Fitting a helical minibinder to a bacterial globin-like protein

This site posed a familiar chemical problem: leucine, valine, methionine and aromatic side chains lay interspersed with aspartates and arginines, so a binder had to cover greasy surface without stranding polar groups. The target was a putative globin-like protein from an unclassified Bradyrhizobium, and the binder had 86 residues. All the structures and binding changes described here were computed, and none was measured.

Target sequence: MLTADEIGHVRSSFDMVFARATEMTTTFYNRLFELAPECRSMFPADMDVLKRDFIATLAVLVGSLDQMTGLLASTDILGRNHARYGVQPAHYPVVGEALLWTLAKSLGPHWTHEVEQAWRKVYDIIAQRMIAIPAGAPRP

Starting binder: SRRRRTKRAARSMLRRHGVSPERLRALVRSGDVEGFVEYVTDAFAKKLPGFNYFDLPQIELAARAIAAFLFGSDDDDFFDFDDDDD

Computed backbone of the complex, before any changes:
């Protein structure tokens, strides 16, 4: 669960990052492919749509944080989508590392302990829900 | 404002991916969150031939973030994609 202070830290730091959206997008994908070079062939040759959607996705996510944890709490909804798309848990840590590294680089001295912990918590909540066991899988 | 930025970002993504504003409005009015997420995710995936699991975090997250924004609001003018001027 995100506190109001944590949401505030994420939103205030994102305001600063949004001013440098083009640089952040380039940094994120360069870092992702450094961490997982074998994945480059899994992405389209033309990355323009994904690059434009990267910062827009973050903007919508950050703007919806107070409602986002509630929507992600629905295990039935998440499980059906994950089963449909074959979610693989091993890749979420790589995406998270690339995101947090990019934020740290973009924010410089504004990447404080409080800002870092707030962003880590946001990503952990999202990743935990996104890698939940698909609804169609057997349960003990 | 942060809300206006969020609204513009969400509309821009939906418009770029050819989402029907009429269908989105119907899904929101009916409270069909999962149908909304499924429809938007499918529309986003159409632009990525050879869709793979590295695309999934961004695409599903975007769909769910947009849902979180819209299902908690009564902003009927959101679905007028034609009123965006740059």
């Amino acid at each position: 669960m995100l506190t109001a202070d944590e949401i505030g830290h994420v939103r205030s730091s994102f305001d600063m990052v949004f001013a440098r959206a083009t640089e952040m997008t380039t940094t994120f994908y360069n870092r992702l492919f450094e961490l997982a070079p074998e994945c480059r062939s899994m992405f389209p040759a033309d990355m323009d749509v994904l690059k434009r959607d990267f910062i827009a996705t973050l903007a919508v996510l950050v703007g919806s944080l107070d409602q986002m944890t509630g929507l992600l709490a629905s295990t039935d909804i998440l499980g059906r989508n994950h089963a449909r798309y074959g979610v693989q848990p091993a890749h979420y840590p790589v995406v998270g590392e690339a995101l947090l590294w990019t934020l740290a680089k973009s924010l410089g001295p504004h990447w404080t302990h409080e800002v870092e912990q707030a962003w880590r918590k946001v990503y952990d909540i999202i990743a935990q829900r996104m890698i939940a066991i698909p609804a169609g899988a057997p349960r003990p | 404002s942060r809300r206006r930025r969020t609204k513009r970002a969400a509309r821009s993504m939906l418009r770029r991916h050819g989402v029907s504003p009429e269908r989105l409005r119907a899904l929101v009015r009916s409270g069909d969150v999962e149908g909304f997420v499924e429809y938007v995710t499918d529309a986003f995936a159409k632009k990525l031939p050879g869709f793979n699991y590295f695309d999934l975090p961004q695409i599903e997250l975007a769909a769910r973030a947009i849902a979180a924004f819209l299902f908690g609001s009564d902003d009927d003018d959101f679905f007028d994609f034609d009123d965006d001027d740059d």

In the starting model, the binder's first helix lay across the target's Ala56, Thr57 and Val60, with salt bridges to Asp15 and Asp53 on either side. Its fourth helix ran from a pocket around the target's Phe43 and Val95 to a patch around Met68, while its third reached the target's Ile77, Arg84 and Tyr85. Each trial mutated the best binder so far, the parent sequence, and was compared with it.

The first trial asked what Met13Leu + Phe54Tyr would do, and the predicted result was a loss of binding. Binder Phe54 had sat among the target's Cys39, Met42, Phe43, His91 and Val95, whereas the tyrosine only grazed Phe43. In the first helix, Leu13 kept the target's Asp53 and Ala56 but lost Thr57. The lost aromatic packing seemed the likelier cause, although the mutations were not separated.

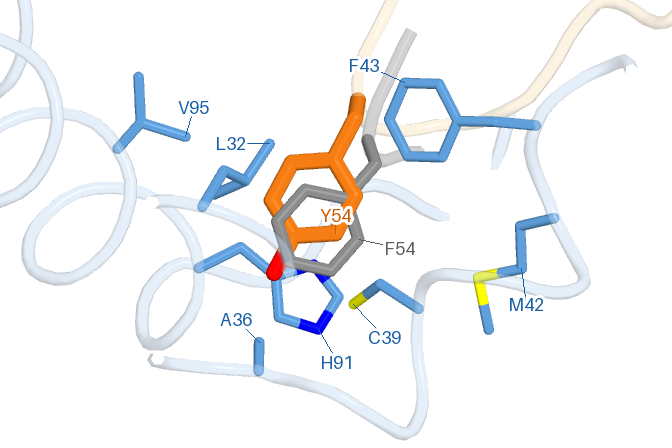
Binder Phe54Tyr near target Cys39, Phe43, His91 and Val95, with the old side chain gray, the new one orange and target residues blue. Here and below, any dashes link polar atoms that lie close in one sampled model; the description keeps to bonds found in a majority of the models.

With Phe54Ala + Arg64Ile applied, predicted binding was greatly reduced, and the binder could not be placed reliably. Alanine removed the ring that had occupied the pocket. Isoleucine removed an arginine that had lain against the target's Ile77 and Leu78 and hydrogen-bonded to the Ile77 backbone. An emptied pocket would be costly, but there were no trustworthy new contacts to confirm that explanation.

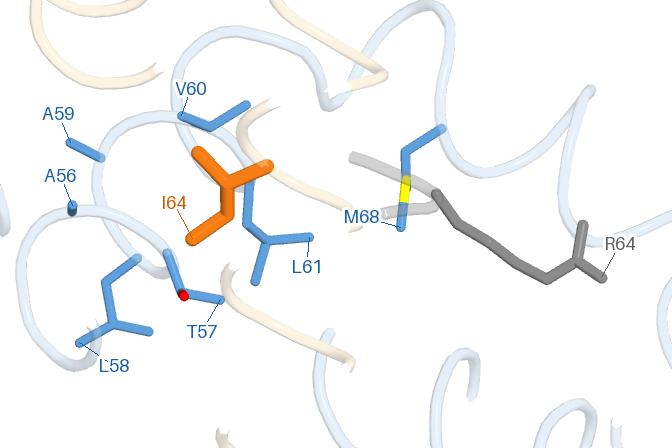
Binder Arg64Ile, overlaid on the parent's pose, with target Thr57, Val60, Leu61 and Met68.

With Ala9Gly + Ala68Val in place, the binder fell far below the parent sequence in the prediction, again without a dependable pose. Binder Ala9 had rested on target Ala56, and binder Ala68 on target Gln67, Met68 and Leu71. Glycine removes a methyl group and loosens a helix, while branched valine needs more room, so either could have disturbed a close fit.

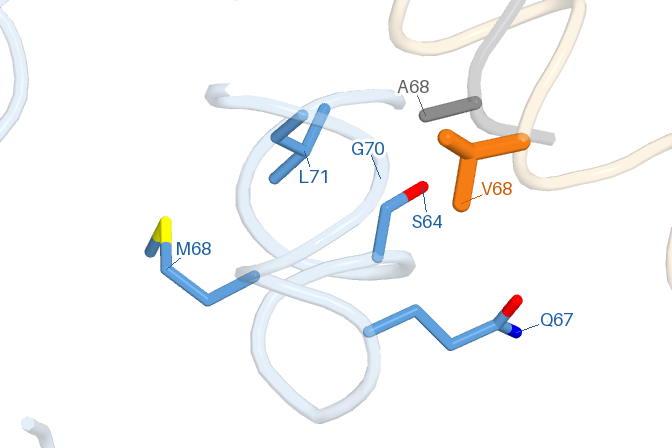
Binder Ala68Val beside target Gln67, Met68 and Leu71.

Were the binder to take on Phe51Leu + Leu56Met, the fourth trial predicted, binding would hardly change. Phe51, in a binder loop, had touched target Tyr85, and Leu56, in the fourth helix, had touched Tyr85 and Val87. Neither replacement held a steady contact, and binder Gln58 lost its hydrogen bond to target Tyr29. These interactions apparently carried little weight here.

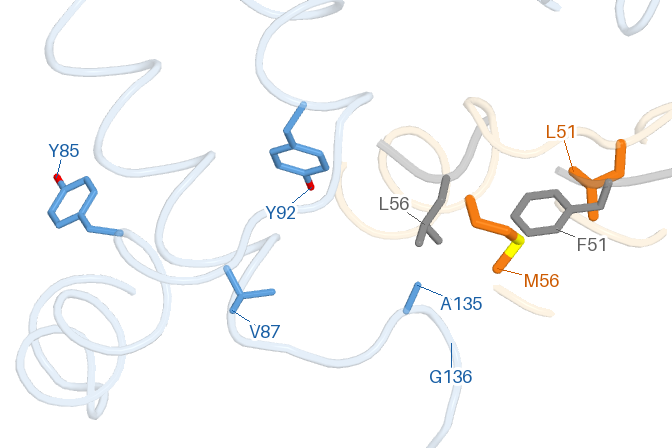
Binder Phe51Leu + Leu56Met near target Tyr85, Val87 and Tyr92.

With Tyr53Pro + Pro57Met + Arg64Leu applied, modelled binding was enhanced. Pro53 kept the tyrosine's contacts with target Met42 and His91, giving up Gln88, and Met57 reached beyond target Tyr92 to Val95. Leu64 exchanged the arginine's contacts for the target's hydrophobic Met68, Leu71 and Leu72. Proline generally suits the start of a helix better than its interior, so the fourth helix may also have gained stability. No single mutation could be credited, and all three entered the parent sequence.

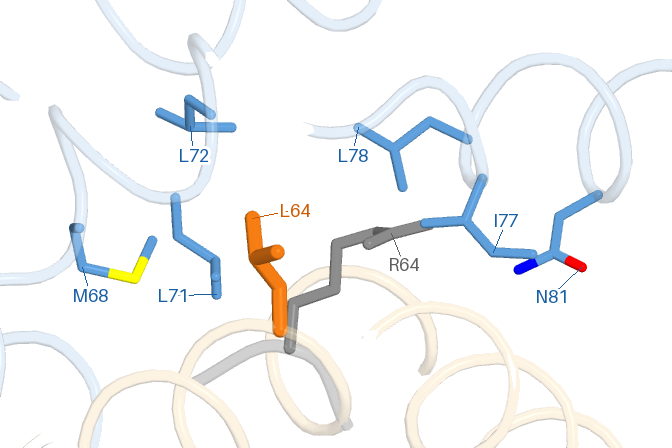
Binder Arg64Leu among target Met68, Leu71, Leu72, Ile77 and Leu78.

With Arg16His + Leu64Ile in place, the binder roughly matched the new parent sequence in predicted binding. His16 lost the salt bridge to target Asp53 but also removed a positive charge from beside target Arg52, effects that may have cancelled. Ile64 kept the leucine's partners and added target Leu78. Its tolerance here pointed to Phe54Ala as the likelier trouble in the second trial. The parent was retained.

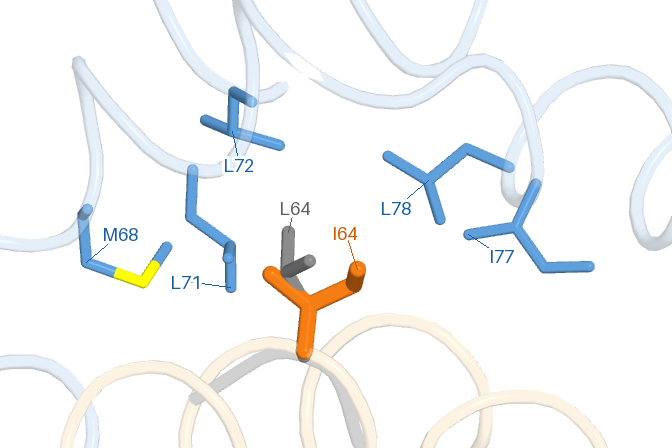
Binder Leu64Ile with target Met68, Leu71, Leu72 and Leu78.

Were the binder to adopt Arg16Trp + Glu34Asn + Met57Asp, the expected result would be a severe loss of binding. No credible pose emerged. The mutations removed the partners of target Asp53 and Arg80 in two salt bridges, and put a carboxylate where methionine had lain against target Tyr92 and Val95. Burying that charge was a plausible cause, though the bulky tryptophan could also have contributed.

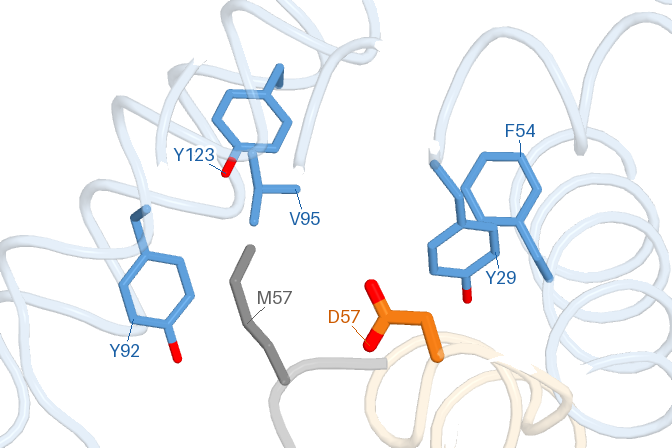
Binder Met57Asp, overlaid on the parent's pose, near target Tyr29, Phe54, Tyr92 and Val95.

With Gln58Ala + Ala67Leu applied in the eighth trial, computed binding was reduced. Binder Gln58 had hydrogen-bonded to target Tyr29 and lain against target Phe54, while the alanine merely brushed Thr57. Binder Leu67 made firmer contact with target Leu71, but Glu38 lost its salt bridge to target Arg84. Since the Tyr29 bond had vanished harmlessly in the fourth trial, its loss alone was an unconvincing explanation.

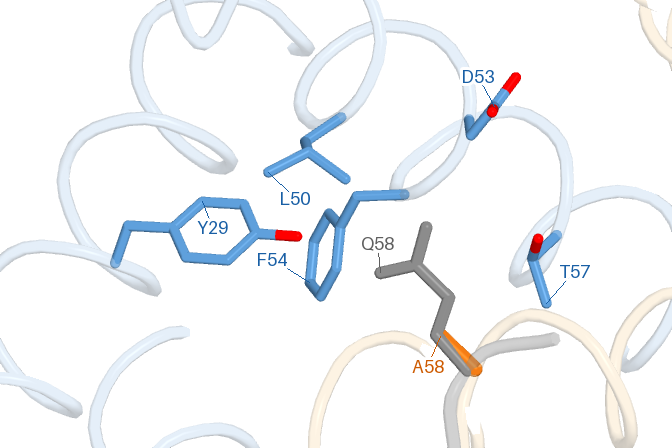
Binder Gln58Ala near target Tyr29, Phe54 and Thr57.

With Ala9Tyr + Ala10Met + Ala65Met in place, the binder was predicted to underperform the parent sequence badly. Each larger side chain gained contact: Tyr9 with target Phe18 and Ala59, Met10 with Val60, and Met65 with Ser64 and Met68. Yet binder Thr6 came off target Val60, Met13 came off Thr57, and Thr41 lost its hydrogen bond to Asn81. The added bulk probably wedged apart helices that had fitted closely.

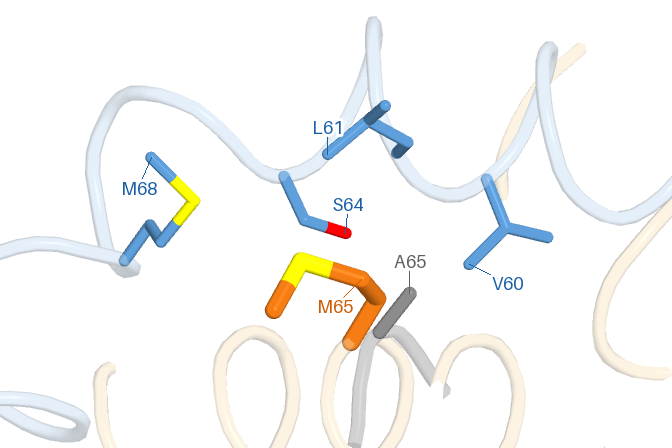
Binder Ala65Met against target Val60, Leu61, Ser64 and Met68.

Were the binder to take on Thr41Ile + Phe54Tyr, the predicted result would be an improvement in binding. In the third helix, Ile41 gave up the hydrogen bond to target Asn81 but stayed against Asn81 and Tyr85, offering them more nonpolar surface. Tyr54 kept the phenylalanine's contacts with target Leu32, Cys39, Phe43, His91, Val94 and Val95. That contrasted with the first trial, perhaps because the remodelled fourth helix seated the ring differently. The contacts did not reveal which mutation helped, and both were carried forward.

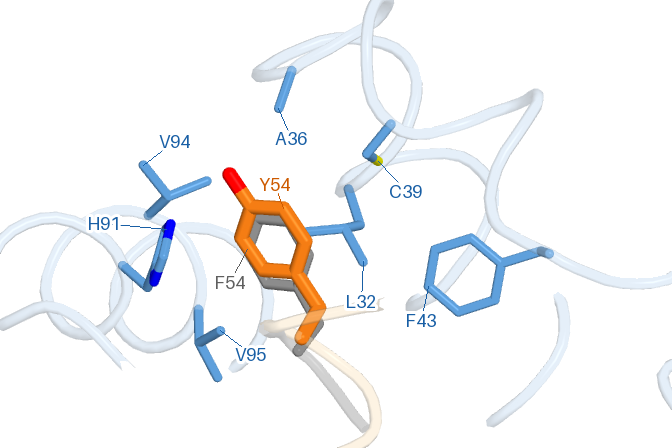
Binder Phe54Tyr surrounded by target Leu32, Cys39, Phe43, His91, Val94 and Val95.

With Arg5Phe + Met13Leu applied, predicted binding was essentially maintained. Phe5 lost the arginine's salt bridge to target Asp15 and its contact with Phe14, but lay against Phe18 and Ala59, possibly a fair exchange. Leu13 again missed target Thr57, this time without an evident net cost. Neither mutation was kept.

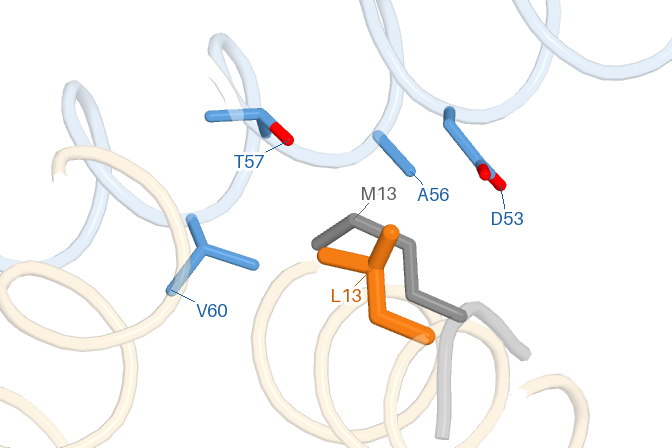
Binder Met13Leu with target Asp53, Ala56 and Thr57.

With Glu34Asp + Ala45Val + Gly72Ala in place, the binder was computed to be about level with the parent sequence, which stayed unchanged. The shorter Asp34 traded a salt bridge to target Arg80 for a hydrogen bond to Thr75, while binder Glu38 took over Arg80. Val45 picked up target Tyr85 and Ala72 picked up Gln67, but these added contacts brought no apparent benefit.

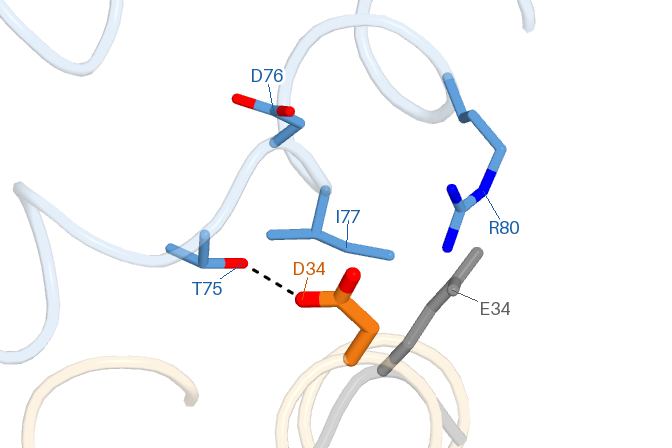
Binder Glu34Asp near target Thr75 and Arg80.

Were the binder to carry Ala10Leu + Met13Trp, the thirteenth trial predicted, the loss of binding would be large. Trp13 kept the methionine's partners and added a hydrogen bond to target Asp53, while Leu10 lost the alanine's faint touch on Val60. Meanwhile binder Arg5, Thr6 and Ala9 lost their packing against target Phe14, Val60 and Ala56, respectively. The first helix had probably been levered out of position.

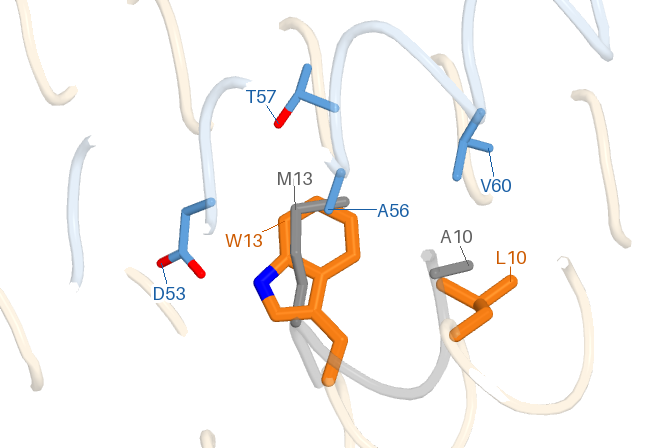
Binder Ala10Leu + Met13Trp facing target Asp53, Ala56, Thr57 and Val60.

With Phe51Asp + Glu60Asp applied, modelled binding stayed about the same, and the parent sequence was retained. Binder position 51 only skimmed the target with either side chain, which probably explained why it accepted a charge. Asp60 remained against target Leu78 and moved its hydrogen bond from His82 to Asn81, so the shorter acid still found a polar partner.

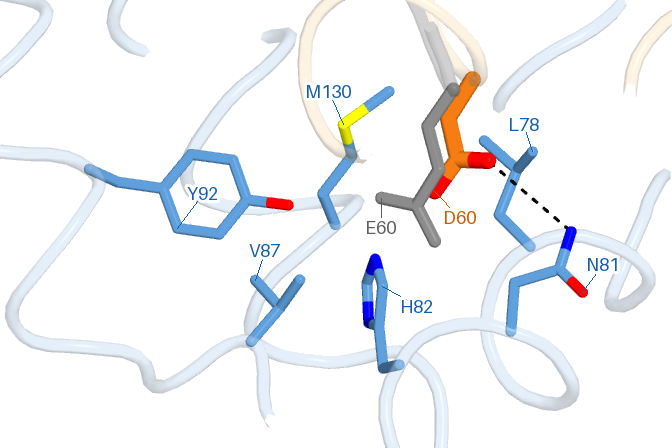
Binder Glu60Asp with target Leu78, Asn81 and His82.

With Arg5Phe + Ala10Ser + Gly72Ala in place, the binder underperformed the parent sequence in the prediction. Phe5 again gave up target Asp15 and gained Ala59, Ala72 again met Gln67, and Ser10 grazed Val60 as alanine had. Because the other mutations had each appeared in neutral trials, suspicion fell on serine, which is polar and a poorer helix former. The contacts themselves offered no clear explanation.

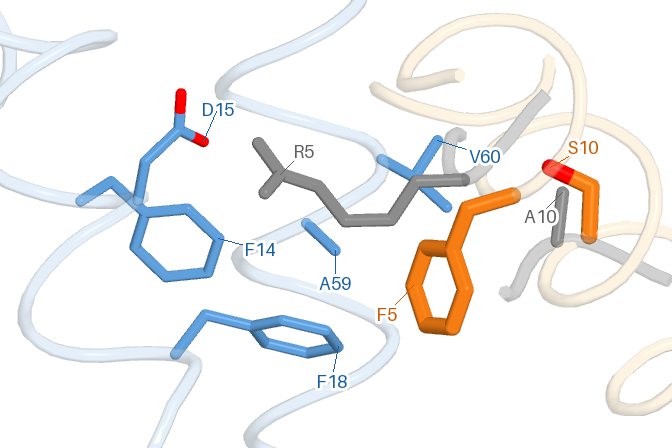
Binder Arg5Phe + Ala10Ser near target Asp15, Phe18, Ala59 and Val60.

Were the binder to acquire Leu61Ala + Ile66Thr + Phe69Leu, the expected result would be weaker binding. Binder Leu61 had nestled against the target's Thr57, Leu61 and Met130, whereas alanine scarcely reached Thr57. Thr66 stayed marginal to target Val60, and Leu69 met it more firmly than phenylalanine had. A cavity at binder position 61 was the simplest inference, though the other mutations might have weakened the binder's own packing.

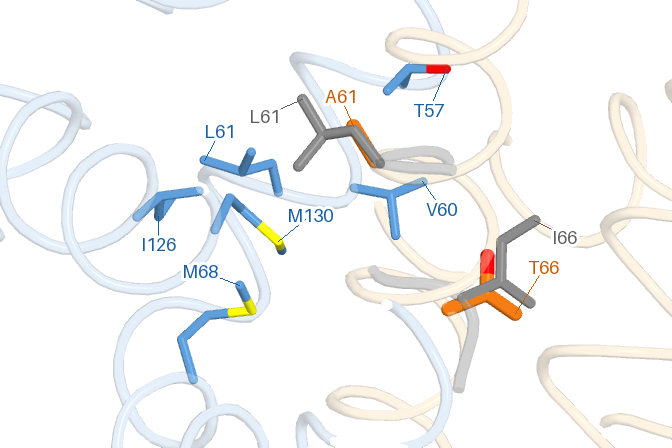
Binder Leu61Ala + Ile66Thr with target Thr57, Val60, Leu61 and Met130.

With Ala10Asp + Glu34Asn + Leu61Ile applied, predicted binding was sharply reduced. Asp10 pressed a charge against the target's nonpolar Val60. Asn34 replaced the salt bridge to target Arg80 with hydrogen bonds to Thr75 and Asp76. Ile61 kept target Thr57 but exchanged Leu61 and Met130 for Ile126. The poorly matched aspartate was a reasonable suspect, although Glu34Asn had also featured in an earlier large loss.

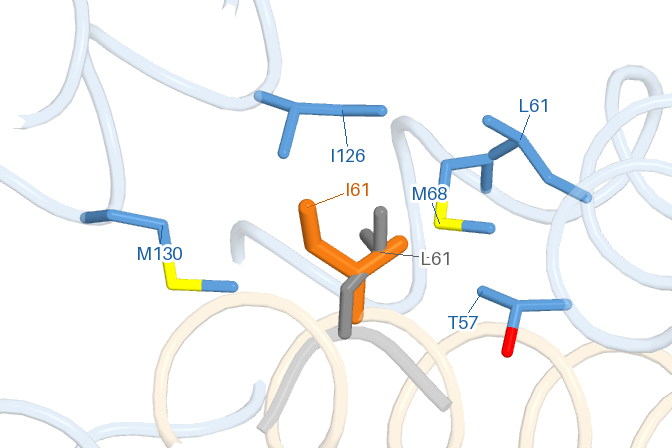
Binder Leu61Ile near target Thr57, Leu61, Ile126 and Met130.

The best design overall was therefore the one from the tenth trial, carrying Thr41Ile + Tyr53Pro + Phe54Tyr + Pro57Met + Arg64Leu. It was predicted to bind far better than the starting binder, with a confidently modelled interface.

Final binder: SRRRRTKRAARSMLRRHGVSPERLRALVRSGDVEGFVEYVIDAFAKKLPGFNPYDLMQIELAALAIAAFLFGSDDDDFFDFDDDDD

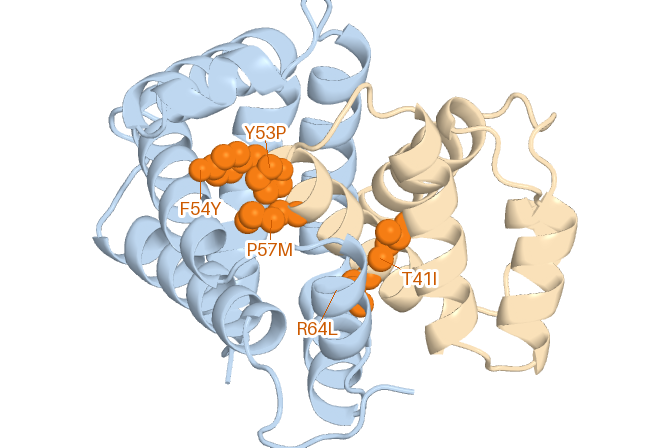
The final complex, with the target pale blue, the binder pale orange and side chains that differ from the start as orange spheres.

Taken together, the predictions favored a hydrophobic face on the binder's fourth helix. That meant an aromatic ring at 54 for the pocket around target Phe43, with tyrosine fitting only in the later background, and methionine at 57 against target Tyr92 and Val95. It also meant leucine at 61 toward target Met130, and leucine or isoleucine at 64 beside target Met68. Binder Pro53 at the helix start and Ile41 against target Tyr85 belonged to the favored combinations. Among polar residues, the best design kept Gln58 facing target Tyr29, an acid at 60, and charged partners for target Asp15, Asp53, Arg80 and Arg84, though several of these were replaceable.

The predictions also favored alanine at binder positions 9, 10, 65 and 68, where the helices approached the target closely. With the caution that mutations were always tested in groups, the things to avoid were bulk at those positions or at 13, shrinking the side chains at 54, 58 or 61, and placing a carboxylate against the target's Val60 or Val95.